A small hydrophobic patch ringed by charged side chains and exposed backbone asks two things of a binder: it must cover the nonpolar surface, and it must find partners for the polar groups it shields from water. That was the problem posed by this largely helical site on the antirepressor protein Cro from Enterobacteriaceae. The binder was an antibody Fv, numbered here sequentially along each chain. Nothing was measured, and every structure and outcome came from computational prediction.

Target sequence: MHECLKNKIHQKGLSQAGIARLIGLPQQVVSRWANGHQIPASRVLQLCEIMEWTVTPHELRPDIYPNPTDGLPCGNKCMANESLAVNNENHP

Starting Fv: VH: QVQLVQSGAEVKKPGASVKVSCKAFGYTFTKYELHWVRQAPGQGLEWVGWINPKSGGTNYAQKFQGRVTMTRDTSISTAYMELSRLRSDDTAVYYCARERHLSGALTIWGQGTMVTVSS VL: DIQMTQSPSSVSASVGDRVTIACRASESIDYVLNWYQQRPGKAPQLLIYAADRLHSGVPSRFSGSGSGTDFTLTINSLQPEDFATYYCQQDYSDEATFGGGTKLEIK

In silico complex, binder last:
Amino acid sequence: MHECLKNKIHQKGLSQAGIARLIGLPQQVVSRWANGHQIPASRVLQLCEIMEWTVTPHELRPDIYPNPTDGLPCGNKCMANESLAVNNENHP
Amino acid sequence: QVQLVQSGAEVKKPGASVKVSCKAFGYTFTKYELHWVRQAPGQGLEWVGWINPKSGGTNYAQKFQGRVTMTRDTSISTAYMELSRLRSDDTAVYYCARERHLSGALTIWGQGTMVTVSS
Amino acid sequence: DIQMTQSPSSVSASVGDRVTIACRASESIDYVLNWYQQRPGKAPQLLIYAADRLHSGVPSRFSGSGSGTDFTLTINSLQPEDFATYYCQQDYSDEATFGGGTKLEIK
Repeated sequence: MHECLKNKIHQKGLSQAGIARLIGLPQQVVSRWANGHQIPASRVLQLCEIMEWTVTPHELRPDIYPNPTDGLPCGNKCMANESLAVNNENHP
Repeated sequence: QVQLVQSGAEVKKPGASVKVSCKAFGYTFTKYELHWVRQAPGQGLEWVGWINPKSGGTNYAQKFQGRVTMTRDTSISTAYMELSRLRSDDTAVYYCARERHLSGALTIWGQGTMVTVSS
Repeated sequence: DIQMTQSPSSVSASVGDRVTIACRASESIDYVLNWYQQRPGKAPQLLIYAADRLHSGVPSRFSGSGSGTDFTLTINSLQPEDFATYYCQQDYSDEATFGGGTKLEIK
């Protein structure tokens, strides 16, 4: 099963340790998430923010964020046009 | 335009401490982690640790744990590395370096600070 | 921590030659391997990140390859300014470690 997070990290030439430094966790925790282990609900938005929304809450936890725009920041002004279309129904 | 400027050379006796500064120019200081890397004369590069300038969080190489403290002052965009209980084998050039965002690839390097420890 | 072993420790070559430098990790580091050039008396400079990605402004004669434990830096058509020491560095673990370096001497 392909991990959306693992693919984005590789695509952007990032490191799991680099992400871990910003999120404040050991590298092995980010490695487990990238290899298909479930990301804790409390960490999903933080991780998306650190990744500058190149991965969405829906992509990480579709069981919690069932709609593609769920959890996206409301009023985020510097994102792509699709990101700026976040609607209020998804509790922005 | 983007650069890191370090404090000047230091000469210390064994047992003393040294604090090297690293001032950032031309970028948002809190966006990027800073690493400290040292190089003894004629030797290779040795990683010392990193600091997250936004949170102040740090991680140190096991070899330096207990002797190194990394701090920063975000109001003047400056990071610091303090090494205590100096030994002669701490003689090295100490570099600060900024990583690429979310990657430990070190894209911007300071000019280095020579620290000499001699009796 | 993860140990990085570079080979050779030094190499002599002529302008125009193709030079290959190896770096081996003590355990898998996936693709998270960076290459640096350090000219005498200067701070290091990034060449390659994520094993094979050329950093901005670096000449295309530099290339990187490999994954897992075995990595290679290649310099095609060696130039006089390429006289330097080259270091690999992993950022896979919480401690970023460097290889011992490879000194390239131009004849």

In the starting model, heavy-chain Leu102 lay against Cro Leu14, Ile19, Leu22, Ile50 and Met51. Nearby, Cro Arg21 formed salt bridges with heavy-chain Glu99 and light-chain Asp91. Each mutant was made from, and compared with, the best design so far, called the parent.

## Mutant 1

Heavy-chain R100K + light-chain D91T on the target: probable severe impairment. In the parent, Arg100 in CDR-H3 hydrogen-bonded to the backbone of Cro Lys12 and Gly13, while Asp91 in CDR-L3 engaged Cro Ser15 and Arg21. The mutant could not be placed reliably. Lysine lacks arginine's spread of donors and threonine has no charge, so either substitution could have been responsible.

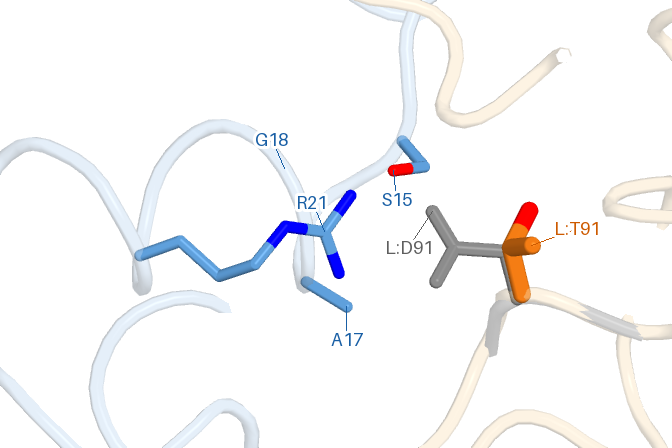
Light-chain D91T, overlaid on the parent's pose near Cro Ser15 and Arg21, with the old side chain gray, the new one orange and target residues blue. Each close-up shows one of several predicted models, with close polar atoms joined by dashes; the text counts only contacts that most of the models share.

## Mutant 2

What heavy-chain L102W did to predicted binding was reduce it sharply. Besides meeting the hydrophobic patch, this CDR-H3 leucine had made a backbone-to-backbone hydrogen bond with Cro Ser15. No dependable complex emerged with tryptophan, whose rigid indole was probably too large for the space. The parent stayed.

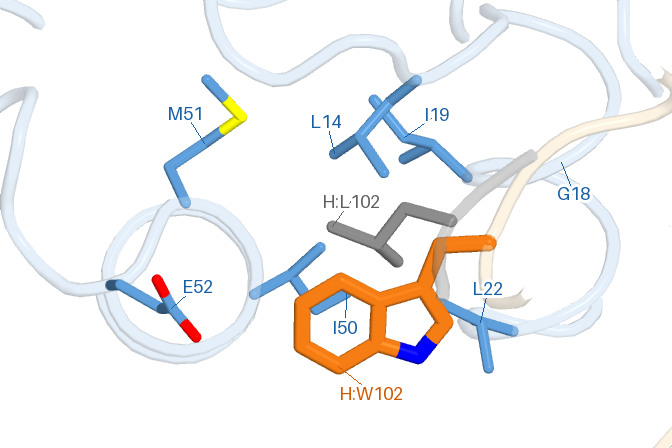
Heavy-chain L102W among Cro Leu14, Ile19, Leu22, Ile50 and Met51.

## Mutant 3

With heavy-chain H101Y present, the binder's hold was predicted to tighten. His101 in CDR-H3 had rested against Cro Glu52. Tyrosine kept that contact, reached Cro Leu22 and hydrogen-bonded to the backbone of Cro Ile50, while heavy-chain Leu102 gained packing against Cro Gly18. A longer aromatic side chain with a polar tip seemed to suit the edge of the patch. This mutant became the parent.

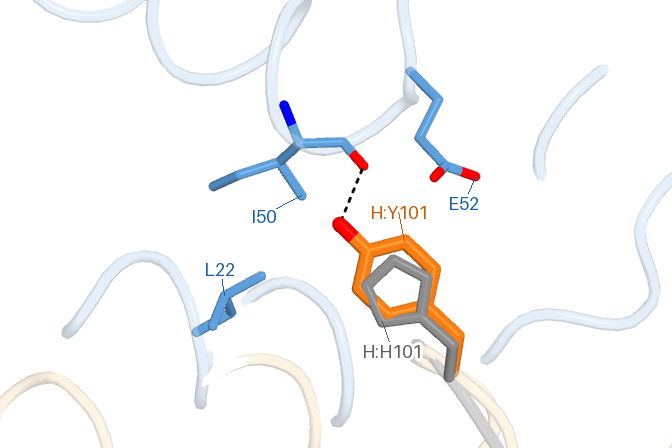
Heavy-chain H101Y beside Cro Leu22, Ile50 and Glu52.

## Mutant 4

Heavy-chain Y101V + light-chain Y31T on the target: probable large impairment. Valine could offer neither the reach nor the hydroxyl that Tyr101 had brought to Cro Leu22 and Ile50. Tyr31 in CDR-L1 had leaned on Cro His10 and bonded to the backbone of His10 and Leu14. The mutant's pose was uncertain, and the cost could not be divided between the lost rings.

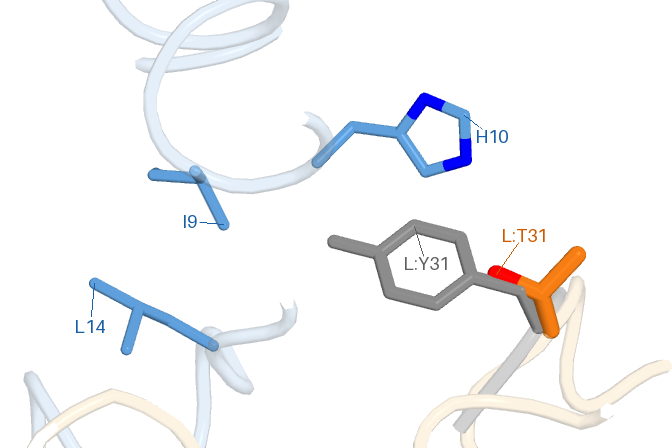
Light-chain Y31T, overlaid on the parent's pose near Cro Ile9, His10 and Leu14.

## Mutant 5

Relative to the parent, heavy-chain S103D greatly reduced modelled binding. Ser103 in CDR-H3 had only grazed Cro Gly13, Leu14, Ser15 and Arg21, so lost contacts explained little, and the mutant gave no trustworthy structure. One inference was that a carboxylate was poorly tolerated so near the target's backbone carbonyls.

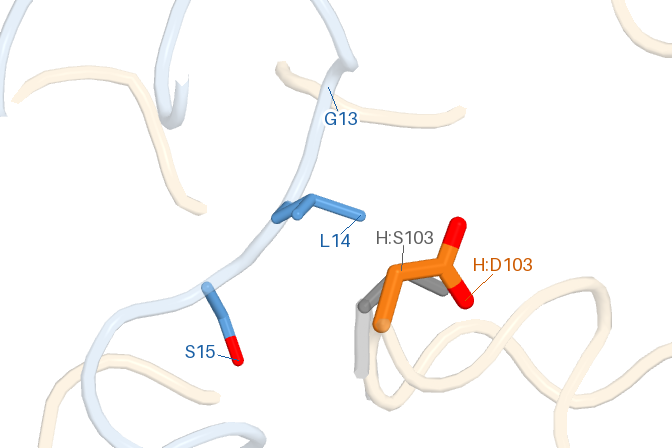
Heavy-chain S103D, overlaid on the parent's pose near Cro Gly13, Leu14 and Ser15.

## Mutant 6

With light-chain V32A + D91G present, the hold was expected to loosen markedly. Val32 in CDR-L1 had packed against Cro Ser15, and Asp91 had hydrogen-bonded to that serine while pairing with Cro Arg21. The model settled on no clear pose. Trimming both side chains presumably removed that support. As in mutant 1, Asp91 was implicated without being tested alone.

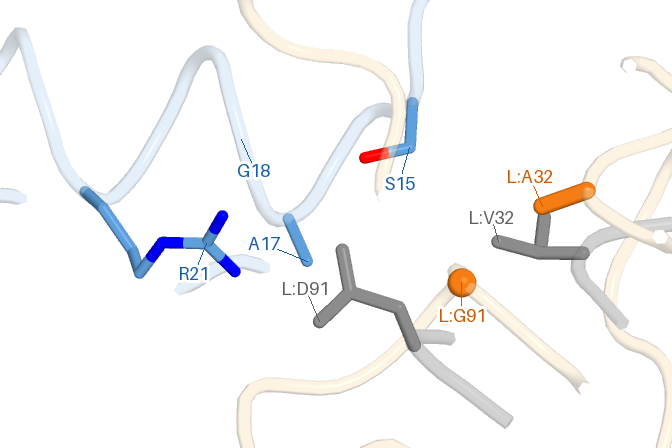
Light-chain V32A + D91G near Cro Ser15, Ala17, Gly18 and Arg21.

## Mutant 7

Heavy-chain K31H + light-chain R53N on the target: probable major impairment. Lys31 in CDR-H1 had formed a salt bridge with Cro Glu52, and Arg53 in CDR-L2 had bonded to the backbone of Cro His10 and Gln11. Both replacements gave up reach and positive charge. Either may have mattered, but the complex was too uncertain to show new contacts.

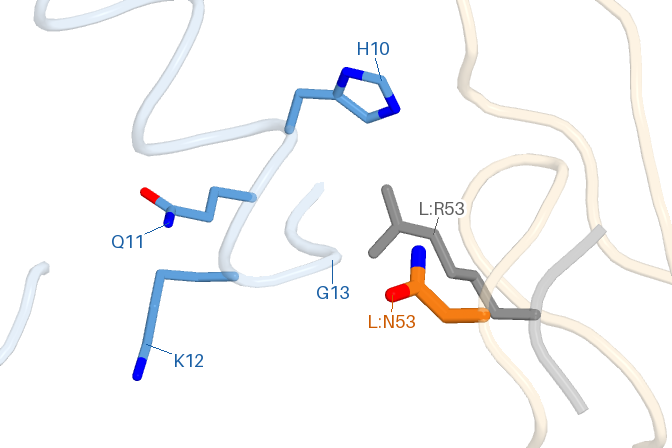
Light-chain R53N beside Cro His10, Gln11, Lys12 and Gly13.

## Mutant 8

What light-chain Y31H did to computed binding was essentially nothing. Histidine still lay against Cro His10 but lost tyrosine's hydrogen bonds to the backbone of Cro His10 and Leu14. Those bonds therefore looked dispensable, at least while a ring preserved the packing. The parent kept tyrosine.

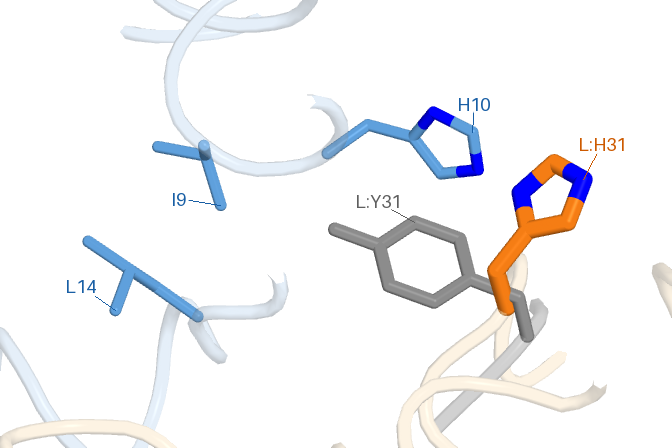
Light-chain Y31H beside Cro Ile9, His10 and Leu14.

## Mutant 9

Provided heavy-chain H35Q + light-chain E95H were present, the predicted hold tightened. Heavy-chain residue 35 merely brushed Cro Arg21 before and after, and light-chain residue 95, in CDR-L3, had no lasting target contact in either form. Heavy-chain Leu102 exchanged packing against Cro Gly18 for Met51. Direct contacts did not explain the gain, though altered charge or loop shape might have. Both substitutions were carried forward.

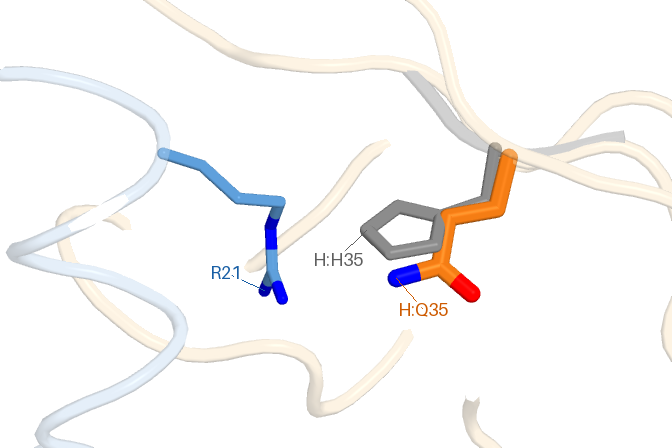
Heavy-chain H35Q near Cro Arg21.

## Mutant 10

Heavy-chain E99Y on the target: probable severe impairment. Glu99 in CDR-H3 had paired with Cro Arg21. Tyrosine instead packed against and hydrogen-bonded to both Cro Gly18 and Arg21, and the pose shifted. Heavy-chain Tyr101 and light-chain Tyr31 gained packing, but heavy-chain Lys31 lost its salt bridge to Cro Glu52, and heavy-chain Asn52 and Arg100 lost their bonds to the backbone of Cro Arg21 and Lys12, respectively. The new contacts apparently could not repay the lost charge pairing and fit.

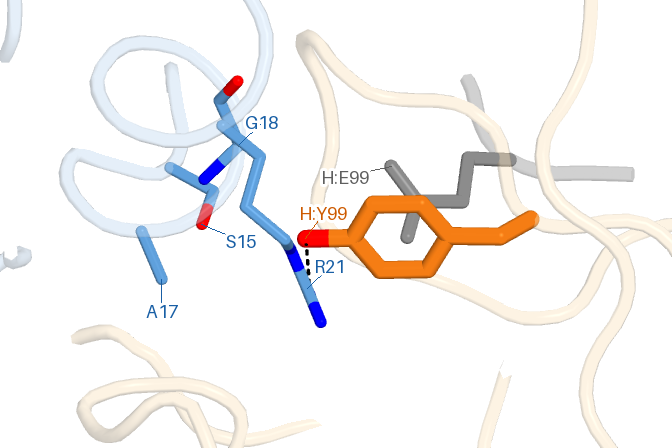
Heavy-chain E99Y beside Cro Gly18 and Arg21.

## Mutant 11

What heavy-chain E99Y + light-chain D94A did to predicted binding was cut it steeply. Asp94 in CDR-L3 had only skimmed Cro Ala17, Pro26 and Gln27, whereas Glu99 had supplied a salt bridge. No convincing arrangement was found. E99Y had been damaging alone, and alanine did not rescue it.

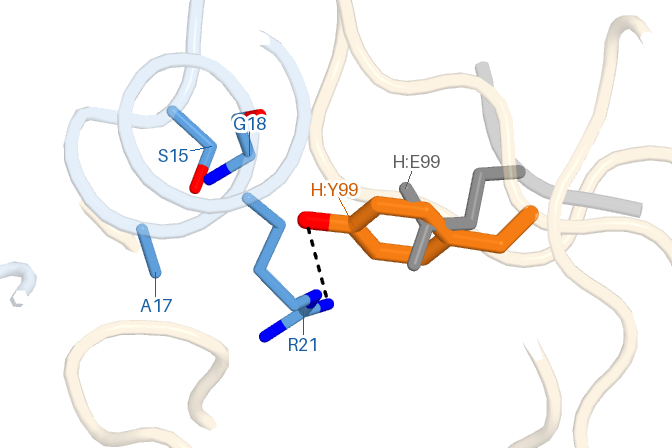
Heavy-chain E99Y near Cro Ser15, Ala17, Gly18 and Arg21.

## Mutant 12

With heavy-chain E33I in place, the modelled hold tightened. Glu33 in CDR-H1 had packed against Cro Arg21 without forming a salt bridge. Isoleucine retained that packing and added Cro Leu22, although light-chain Tyr31 lost its bond to the backbone of Cro His10. A nonpolar side chain likely suited the leucine and the arginine's aliphatic stem better than an unpaired acid did. This became the parent.

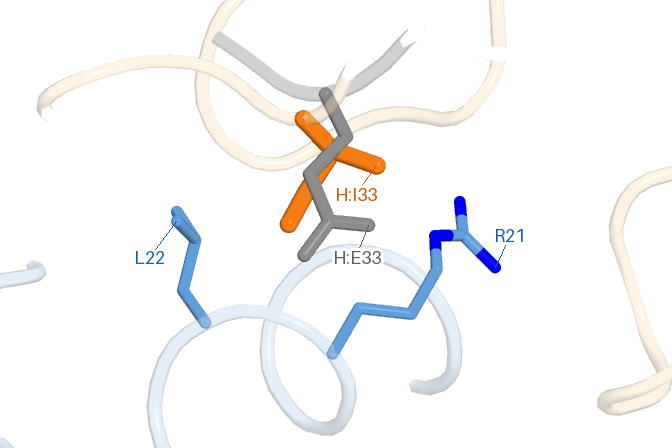
Heavy-chain E33I beside Cro Arg21 and Leu22.

## Mutant 13

Heavy-chain Q35H on the target: probable wash. The restored histidine, like glutamine, made only glancing contact with Cro Arg21, and light-chain Asp94 gained packing against Cro Gln27. The reversal suggested that light-chain E95H had supplied the gain in mutant 9, though the background now included heavy-chain Ile33. The parent retained Gln35.

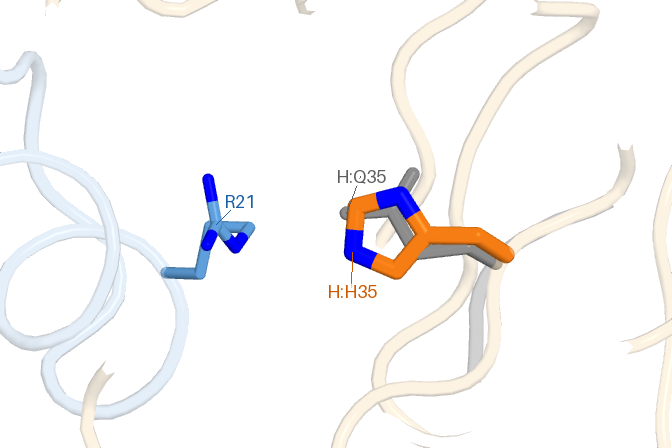
Heavy-chain Q35H near Cro Arg21.

## Mutant 14

Relative to the parent, heavy-chain S103R did essentially nothing to expected binding. Where serine had made light contact, arginine bonded to the backbone of Cro Lys12 and lay against Leu14, and the light chain gained contacts with Cro Gly13, Ser15 and Pro26. However, heavy-chain Arg100 released Cro Lys12 and Gly13, and heavy-chain Leu102 lost packing against Cro Ile19. Gains and losses seemed to cancel, and serine stayed.

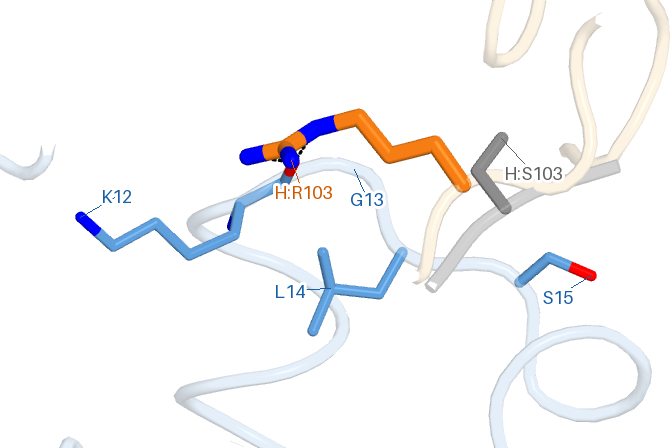
Heavy-chain S103R near Cro Lys12, Gly13, Leu14 and Ser15, with the parent overlaid on the mutant's pose.

## Mutant 15

With heavy-chain S103N present, the binder's grip was predicted to hold steady. Asparagine bonded to the backbone of Cro Gly13, and light-chain Tyr31 packed there too, but heavy-chain Arg100 again lost its backbone bonds. Because asparagine resembles aspartate in size, this pointed to negative charge as the problem in mutant 5. The parent was unchanged.

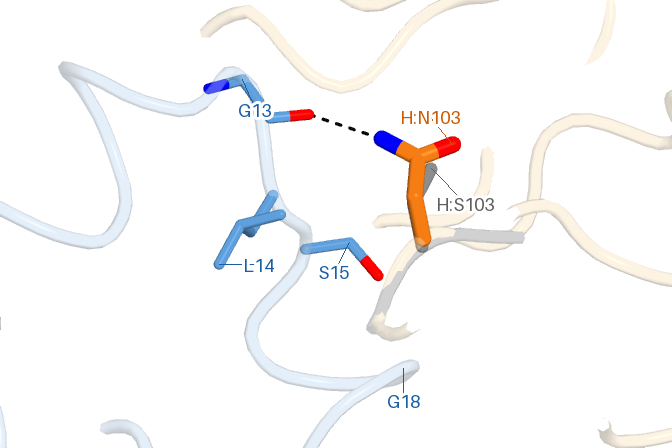
Heavy-chain S103N beside Cro Gly13, Leu14, Ser15 and Gly18.

## Mutant 16

Light-chain Y92F on the target: probable wash. Either ring at this CDR-L3 position scarcely reached Cro Ala17 and Gln27, so the hydroxyl appeared to contribute little. The substitution was not kept.

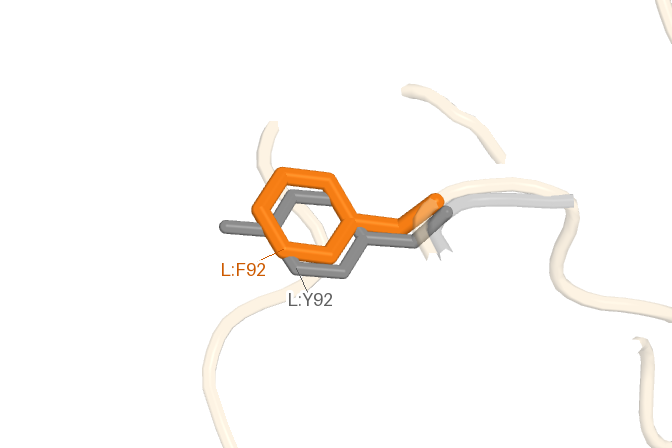
Light-chain Y92F, with no target residue near enough to be drawn.

## What the predictions favored

The best design carried heavy-chain E33I + H35Q + H101Y and light-chain E95H. Its interface was confidently modelled, and its predicted binding was far better than that of the start.

Final Fv: VH: QVQLVQSGAEVKKPGASVKVSCKAFGYTFTKYILQWVRQAPGQGLEWVGWINPKSGGTNYAQKFQGRVTMTRDTSISTAYMELSRLRSDDTAVYYCARERYLSGALTIWGQGTMVTVSS VL: DIQMTQSPSSVSASVGDRVTIACRASESIDYVLNWYQQRPGKAPQLLIYAADRLHSGVPSRFSGSGSGTDFTLTINSLQPEDFATYYCQQDYSDHATFGGGTKLEIK

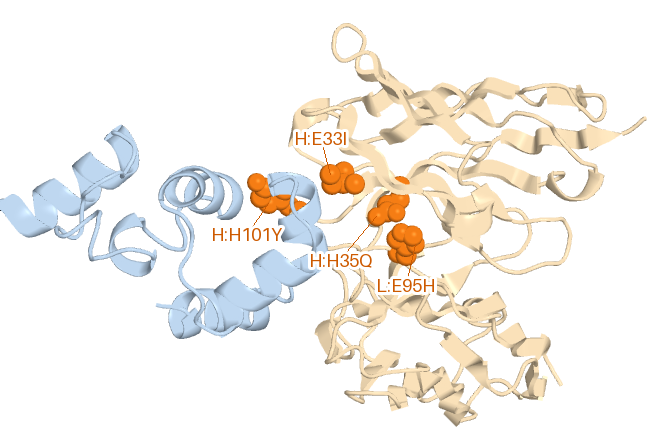
The whole final complex, with Cro pale blue, the binder pale orange and side chains that differ from the start as orange spheres.

The predictions favored an interface built around CDR-H3: leucine at heavy-chain 102 for the hydrophobic patch, tyrosine at 101 to combine packing with a bond to the Cro Ile50 backbone, and an acid at 99 for Cro Arg21. At heavy-chain 33, which lay alongside that arginine, they preferred a nonpolar side chain that also reached Cro Leu22.

Around this core, they supported keeping light-chain Asp91, Val32 and a ring at light-chain 31, together with the long cations of heavy-chain Lys31 and Arg100 and light-chain Arg53, although losses at these positions were seen only in paired substitutions. Histidine seemed preferable to glutamate at light-chain 95, despite making no steady contact.

Extra contacts from heavy-chain 103 brought no predicted benefit when a neighbor lost its own. The changes most clearly disfavored were a bulky indole at heavy-chain 102, a negative charge at 103, and trading the salt bridge at 99 for aromatic packing.